Engineer: The target is a helix-turn-helix domain protein from Methylophaga. What chemical problem does its site pose?

Target sequence: MQKKAKNRAEIIEQLKERMNSFKLTVTHDPLVPEWLAADMLRLKSDVFVEIVLLDDCPLKPIYKSGGRFYRLDDIAEFYETYE

Analyst: It mixes greasy and charged surface. Target residues L43, V47, I51, L54, F78 and Y82 offer hydrophobic contact, while acidic D39, D46, E50, D55, D56 and E83 sit close by, with basic R42 and K44 at one side. A binder has to cover the greasy part without stranding charges.

Engineer: The binder is a nanobody, numbered sequentially along the chain.

Starting sequence: DVQLVESGGGSVQAGGSLRLSCAASGRGVRYYIFAWFRQAPGKEREFVVAIHARSGRTSYADSVKGRFTISVDNAKDTVYLQMNSLKPEDTAVYYCAAVAFPENTPYYDRYWGLGTQVTVSS

Backbone model:
């Protein structure tokens, strides 16, 4: 992915396209499995987990059968303020 | 490759202050998080504080909250730890860490400095 500033709508669209490429369901408020959330933020999985477990992390996991999931909007917001 | 070099360690009496520095370097590196960890003899390395390099958002361990302050100078890629009201329990080797993305790597990864000794005598 080419490095440049992106607005929120561009980030969300790219994340939805990545979900589609893995045949994941894209609803109006999609949930992203943890491995994909880490990949989307370009973080190694173990590093991502350490960051999410910090008390002040704005990314809040949702616990479901199959592990931890994250709201796509929360990932996009995190990415936007991060870069 | 990412290099982290700590400085500012030393000996002080209880109630005193120290300021640690960590200079980060590497080719084309983007920094996401800087953190300080510490390890006292015979104990596991423990988290002290982290700062998100761009947003400035911080997370402190309960044992240091109110006494320690982290800051970052993004122009110099240098992170600081101001340690006030030091206690003998703060005696440890302090390690700088970063989550960083150097050029020619696919993902952000964790990097460590070599550590600096802090000794607080009663």
């Amino acid at each position: 992915m080419q490095k440049k500033a992106k607005n929120r709508a561009e980030i969300i669209e790219q994340l939805k396209e990545r979900m589609n490429s893995f045949k994941l369901t894209v609803t109006h408020d999609p949930l992203v499995p943890e491995w994909l959330a880490a990949d989307m933020l370009r973080l190694k999985s173990d590093v991502f987990v350490e960051i999410v477990l910090l008390d002040d992390c704005p990314l809040k996991p949702i616990y479901k059968s199959g592990g931890r999931f994250y709201r796509l909007d929360d990932i996009a917001e995190f990415y936007e303020t991060y870069e | 490759d990412v290099q982290l070099v700590e400085s500012g360690g030393g000996s002080v009496q209880a109630g005193g202050s120290l300021r640690l520095s960590c200079a980060a370097s590497g080719r084309g590196v983007r920094y996401y998080i800087f953190a300080w960890f510490r390890q006292a003899p015979g104990k596991e390395r423990e988290f002290v504080v982290a700062i998100h390099a761009r947003s400035g958002r911080t997370s402190y361990a309960d044992s240091v909250k109110g006494r320690f302050t982290i800051s970052v100078d993004n122009a110099k890629d240098t992170v600081y730890l101001q340690m006030n009201s030091l206690k003998p329990e703060d005696t440890a080797v302090y390690y700088c860490a970063a989550v960083a993305f150097p050029e020619n790597t696919p993902y952000y990864d964790r990097y460590w400095g070599l550590g600096t000794q802090v000794t607080v005598s009663s």

In it, Y32 and I33 in CDR1 meet the greasy patch, F47 in the framework reaches L54, and R57 in CDR2 pairs with D56. In CDR3, V99 packs on V47, Y107 and Y108 cover R42 and L43, D109 pairs with K44, and R110 pairs with D46 and E50. How far can we trust what follows?

Analyst: The structures are modelled, and every effect on binding comes from a computed judgement of the interface, not from an experiment.

Engineer: First, R30S/H52F. In CDR1, R30 forms a salt bridge with target E83; in CDR2, H52 has no steady contact. Is the target predicted to be bound less tightly after this pair?

Analyst: No, more tightly, by prediction. Both mutations carry forward. S30 touches nothing steadily, but F52 packs on I51, F78 and Y82. An aromatic ring probably suits that greasy patch, though the pair isn't separated.

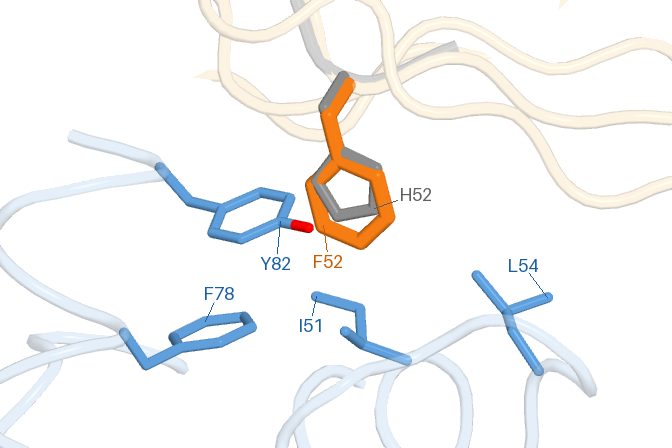
Close-up of H52F near target residues I51, L54, F78 and Y82, with the old side chain gray, the new one orange and the target's residues blue. Each close-up shows one of several predicted models, with close polar atoms joined by dashes; only those that persist from model to model count as bonds in the text.

Engineer: Next, T58N/F101D. T58 in CDR2 grazes D56, and F101 in CDR3 packs on R42. In a hypothetical where the parent acquires both, which direction would predicted binding move?

Analyst: Downward, most likely, according to the prediction. The model no longer places the binder with confidence, so the new contacts can't be read. D101 gives up a large hydrophobic side chain, which may contribute, but N58 came with it. The parent stays.

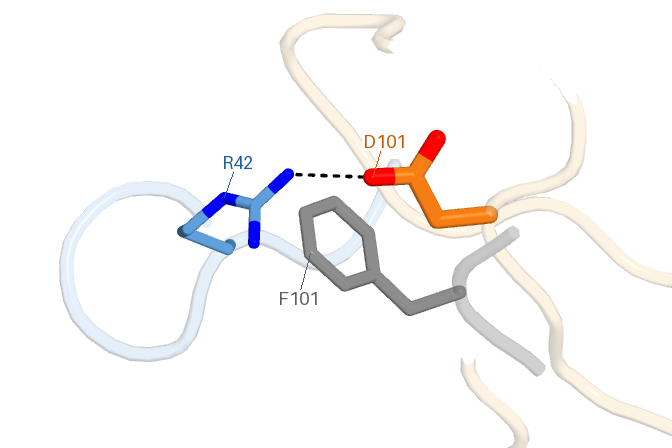
Close-up of F101D beside target residue R42.

Engineer: I'm planning to introduce F101→L alone, replacing the same ring against R42. What happens to predicted binding?

Analyst: Predicted binding increases, and L101 joins the parent. Leucine only brushes R42, so the contacts don't explain the gain. They do suggest that the ring's packing there isn't essential.

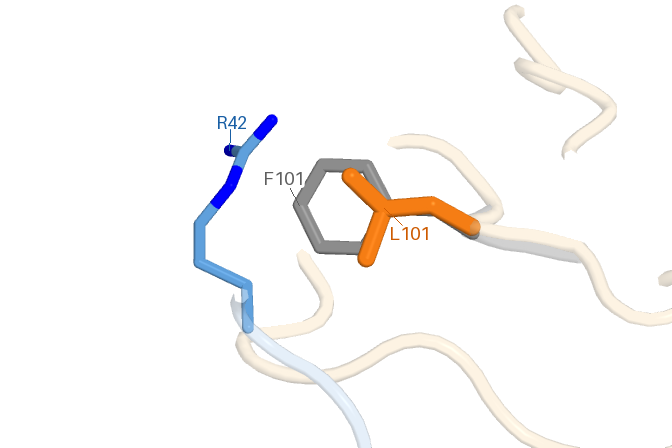
Close-up of F101L beside target residue R42.

Engineer: Quick question: is L101E/Y108H predicted to improve binding to the target? L101 brushes R42; Y108, also in CDR3, packs on R42 and L43 and shares backbone hydrogen bonds with R42 and K44.

Analyst: No, it is predicted to bind far worse, and the parent stays. No dependable placement remains from which to read contacts. Histidine is a smaller, more polar cover for L43 than tyrosine, a possible factor, but the two mutations can't be told apart.

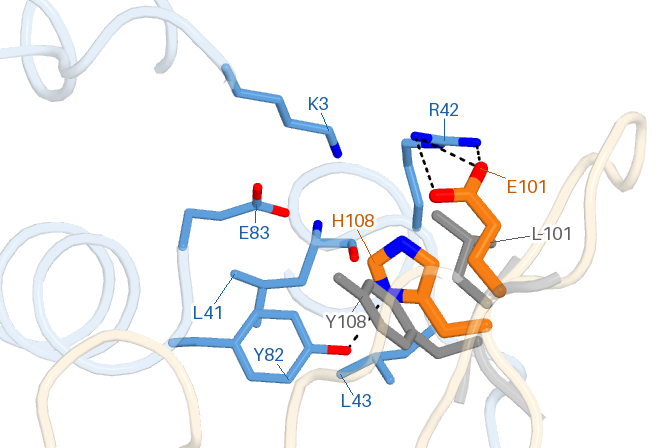
Close-up of Y108H and L101E near target residues K3, L41, R42, L43, Y82 and E83.

Engineer: Now S55I/R110H. S55 in CDR2 grazes T81, while R110 in CDR3 forms a salt bridge with E50. Is the target predicted to be bound less tightly?

Analyst: Yes, much less tightly, the model predicts, so the parent is kept. The binder shifts on the target. I55 lightly touches T81 and Y82; H110 packs on V47 and hydrogen-bonds to E50. Histidine carries less dependable positive charge than arginine, a likely weakness beside an acid, though S55I may share the blame.

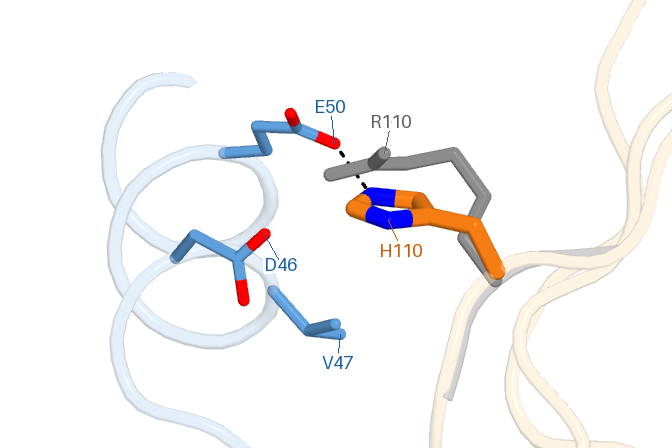
Close-up of R110H near target residues D46, V47 and E50.

Engineer: Suppose the parent acquires S30R/Y32F/F34M/Y108R. S30 and F34, in CDR1, have no steady contact. Y32 packs on L43, I51, F78 and Y82, and Y108 holds R42, L43 and K44 as before. Which direction would predicted binding move?

Analyst: Sharply downward, most likely, as predicted; nothing carries forward. R30 pairs with E83 but lies near K3, a like charge. F32 keeps only Y82, and M34 stays out of contact. R108 keeps the backbone bonds and adds a salt bridge with E83. These contacts don't explain so large a loss, and four mutations came together.

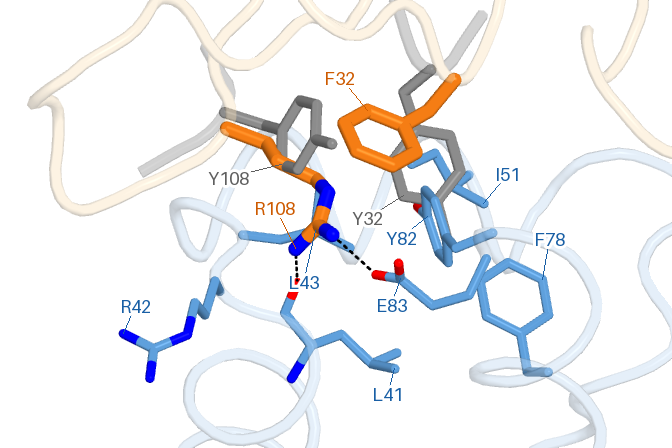
Close-up of Y108R and Y32F near target residues L41, R42, L43, I51, F78, Y82 and E83.

Engineer: I'm planning to introduce Y32→F by itself, on that same four-residue patch of L43, I51, F78 and Y82. What happens to predicted binding?

Analyst: Predicted binding stays put, and the parent is unchanged. F32 packs on the same four residues, so tyrosine's hydroxyl probably adds little here.

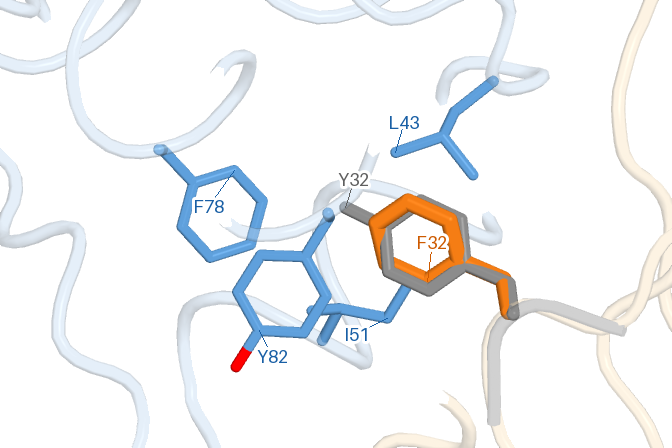
Close-up of Y32F near target residues L43, I51, F78 and Y82.

Engineer: Is Y32N/F52M/Y107R/D109E predicted to strengthen binding? Y32 covers that patch, F52 packs on I51, L54 and F78, Y107 hydrogen-bonds to D39 and packs on R42 and L43, and D109 forms a salt bridge with K44.

Analyst: No, binding is far worse by prediction, and the parent stands. The model settles on no reliable arrangement. N32 puts a polar side chain where a greasy one sat, and R107 brings positive charge towards R42. Either could hurt, but four simultaneous mutations assign no blame.

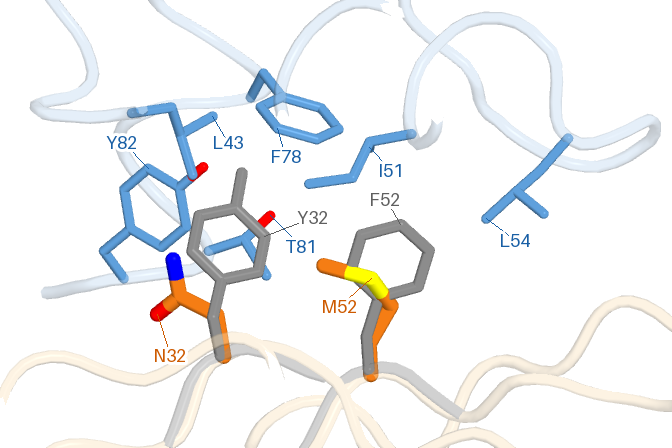
Close-up of F52M and Y32N, laid onto the earlier design's pose, near target residues L43, I51, L54, F78, T81 and Y82.

Engineer: Next, P106L/Y108I, both in CDR3. P106 grazes R42; Y108 packs on R42 and L43 and has its backbone bonds to R42 and K44. Is the target predicted to be bound less tightly?

Analyst: Yes, far less tightly in the prediction, so neither is adopted. Again the placement is too uncertain to read. I108 is hydrophobic but lacks an aromatic ring, which may matter; P106L remains a confounder.

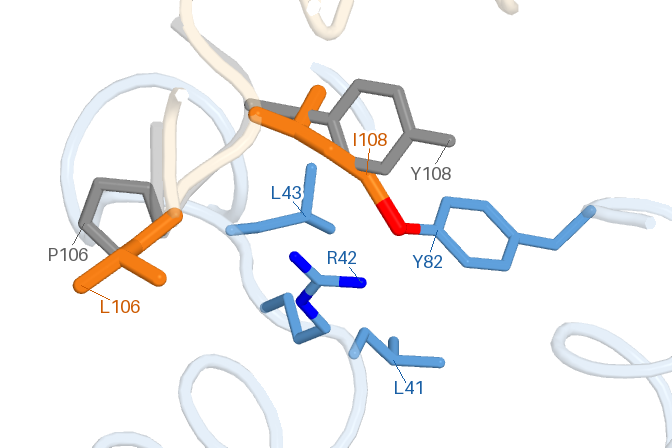
Close-up of Y108I and P106L near target residues L41, R42, L43 and Y82.

Engineer: Say the parent acquires I33N/F52H/R54Q/S59R. I33 in CDR1 packs on I51. In CDR2, F52 packs on I51, L54 and F78, R54 grazes Y82 and E83, and S59 packs on L54 and D56. Which way does predicted binding go?

Analyst: Steeply down, most likely, on the model's evidence. The parent remains, and the new contacts are unresolved. N33 and H52 both make the centre more polar, a plausible cost against I51, but the set can't be untangled.

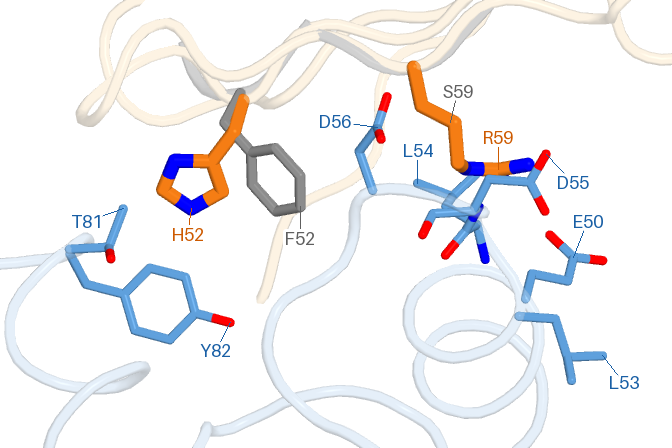
Close-up of F52H and S59R, laid onto the earlier design's pose, near target residues E50, L53, L54, D55, D56, T81 and Y82.

Engineer: I'm planning to introduce D109→I alone. D109 packs on K44 and forms a salt bridge with it. What happens to predicted binding?

Analyst: Binding is predicted to decrease, and D109 stays. I109 has no steady target contact, and Y108 loses its backbone bond with K44. Isoleucine has no charge to offer lysine, the likeliest reason.

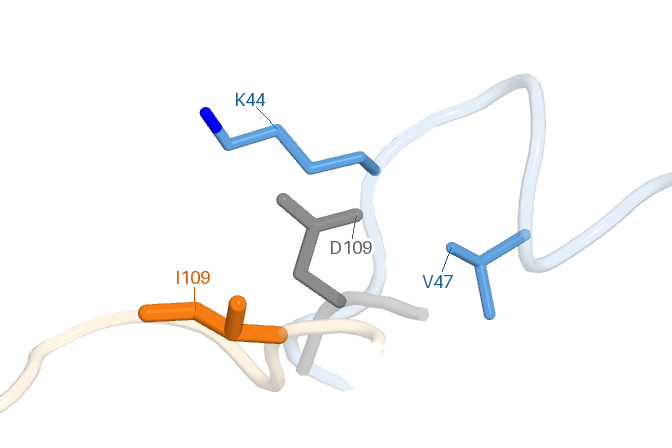
Close-up of D109I near target residues K44 and V47.

Engineer: Is I33Y/Y108F predicted to help the binder? I33 packs on I51, and Y108 makes its usual contacts with R42, L43 and K44.

Analyst: No, it is predicted to bind worse, so the parent holds. Yet Y33 still packs on I51 and adds a hydrogen bond to E50, while F108 keeps its old contacts and gains Y82. The contacts don't explain the loss.

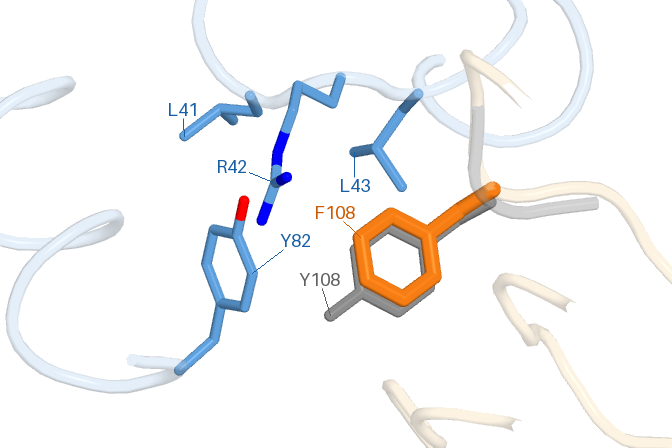
Close-up of Y108F near target residues L41, R42, L43 and Y82.

Engineer: Now Y107→F alone. Y107 hydrogen-bonds to D39 and packs on R42 and L43. Is the target predicted to be bound less tightly?

Analyst: No, about equally tightly, by prediction; the parent is unchanged. F107 loses the bond to D39 but still packs on R42 and L43, so that bond probably adds little overall.

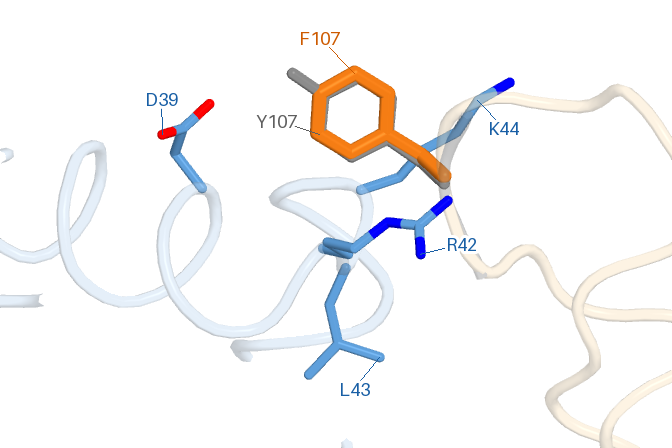
Close-up of Y107F near target residues D39, R42, L43 and K44.

Engineer: If the parent acquires N104→G, in CDR3 and without steady target contact, which direction would predicted binding move?

Analyst: Upward, most likely, by the model's estimate, and G104 carries forward. It touches nothing either. Elsewhere, R57 now packs on T81, but that is too little to explain the gain.

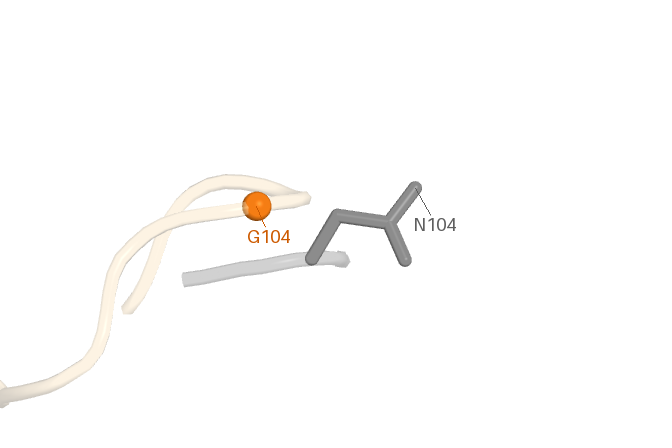
Close-up of N104G, with no target residue close enough to be drawn.

Engineer: I'm planning to introduce P102→L, another CDR3 position without steady contact. What happens to predicted binding?

Analyst: It is predicted to stay put, and P102 remains. L102 makes no steady contact, though Y107 additionally packs on K44. A residue away from the target may simply have little to contribute.

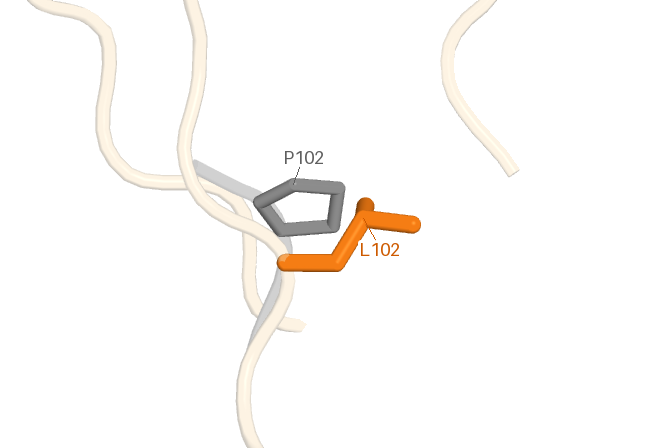
Close-up of P102L, with no target residue close enough to be drawn.

Engineer: Is Y32L/I33L/A53V/R57S predicted to raise binding? In this parent, Y32 packs on L43, I51 and E83 and hydrogen-bonds to E83. I33 packs on I51, A53 in CDR2 has no steady contact, and R57 packs on T81 and Y82.

Analyst: Yes, predicted binding goes up, and all four carry forward. L32 packs on F78 and Y82, L33 keeps I51, V53 stays out of contact, and S57 only grazes D56 and Y82. A50, F52 and R54 gain packing on L54, C57 and Y82 respectively. Binder D62 and D109 no longer sit near D55 and D46, so less like-charge repulsion may help. No single mutation earns the credit.

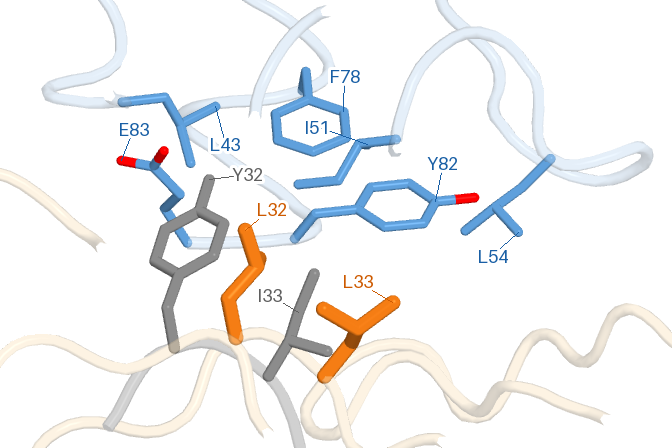
Close-up of Y32L and I33L near target residues L43, I51, L54, F78, Y82 and E83.

Engineer: Next, T58→D alone, where T58 grazes D56. Is the target predicted to be bound less tightly?

Analyst: No, about equally tightly, the prediction says, so T58 stays. D58 makes a hydrogen bond to D56 through its own backbone, but places like charges together. R54's side chain also gains a bond to the backbone of E80. These effects may offset one another.

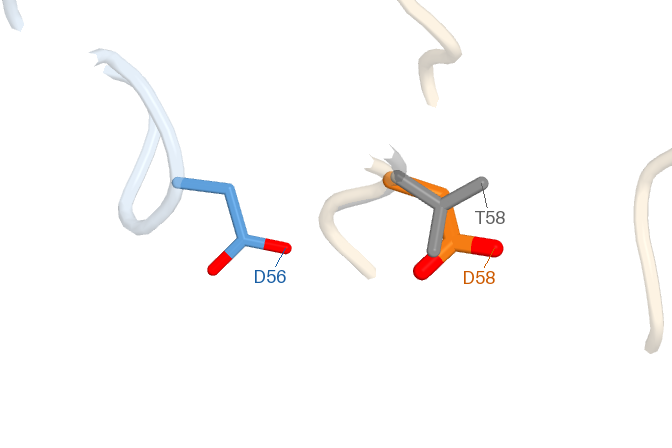
Close-up of T58D beside target residue D56.

Engineer: And if the parent acquires R110→N? R110 forms salt bridges with D46 and E50 and packs on V47. Which direction would predicted binding move?

Analyst: Strongly downward, most likely, in the computed picture; R110 stays. N110 keeps only a hydrogen bond to E50. New contacts from R54, S59 and Y108 don't compensate, while L32 and F52 lose some packing. Neutral asparagine can't replace arginine's charge between two acids, the probable main cause.

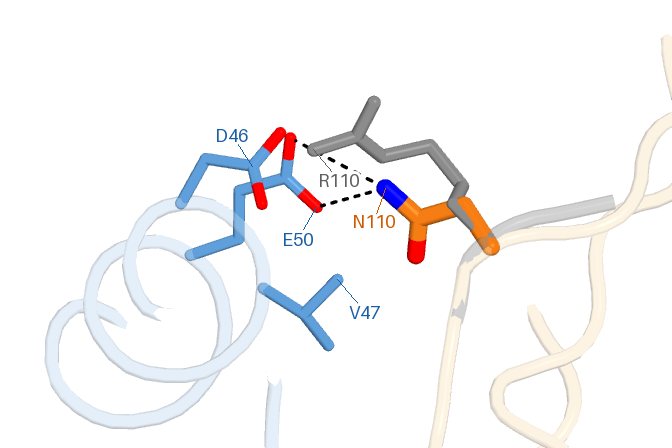
Close-up of R110N near target residues D46, V47 and E50.

Engineer: So which design finishes best in the predictions?

Analyst: The parent carrying R30S/Y32L/I33L/H52F/A53V/R57S/F101L/N104G. It is predicted to bind far better than the start, with a confidently modelled interface.

Final sequence: DVQLVESGGGSVQAGGSLRLSCAASGRGVSYLLFAWFRQAPGKEREFVVAIFVRSGSTSYADSVKGRFTISVDNAKDTVYLQMNSLKPEDTAVYYCAAVALPEGTPYYDRYWGLGTQVTVSS

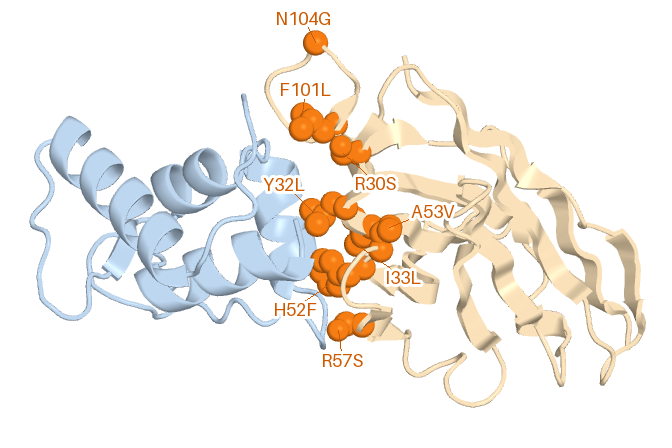
The whole final complex, with the target pale blue, the binder pale orange and the side chains that differ from the start shown as orange spheres.

Engineer: What does this target want from a binder?

Analyst: The predictions favor a greasy centre with charges matched at its edge. At 32, phenylalanine equals tyrosine in predicted binding, and leucine sits in a favored set; asparagine appears only in a losing one. At 33, isoleucine or leucine looks suitable, while asparagine and tyrosine occur in losing combinations. Phenylalanine at 52 fits the patch of I51, L54, F78 and Y82, though no test isolates it.

Engineer: And CDR3?

Analyst: The predictions favor keeping arginine at 110 for D46 and E50: asparagine alone has a large predicted cost, and histidine fares badly in a pair. They also favor aspartate at 109 for K44, since isoleucine alone weakens predicted binding. At 107 the ring seems to matter more than the hydroxyl. Tyrosine at 108 is the cautious choice, because every set replacing it loses, but none tests it alone. Leucine is predicted to beat phenylalanine at 101, and glycine to beat asparagine at 104, for reasons the contacts don't show.

Engineer: What should I avoid?

Analyst: On these predictions, losing positive charge at 110 or negative charge at 109, and putting polar side chains into the greasy centre, though that last warning rests on combined mutations. Positions 58 and 102 look more forgiving: T58D and P102L each leave predicted binding about level.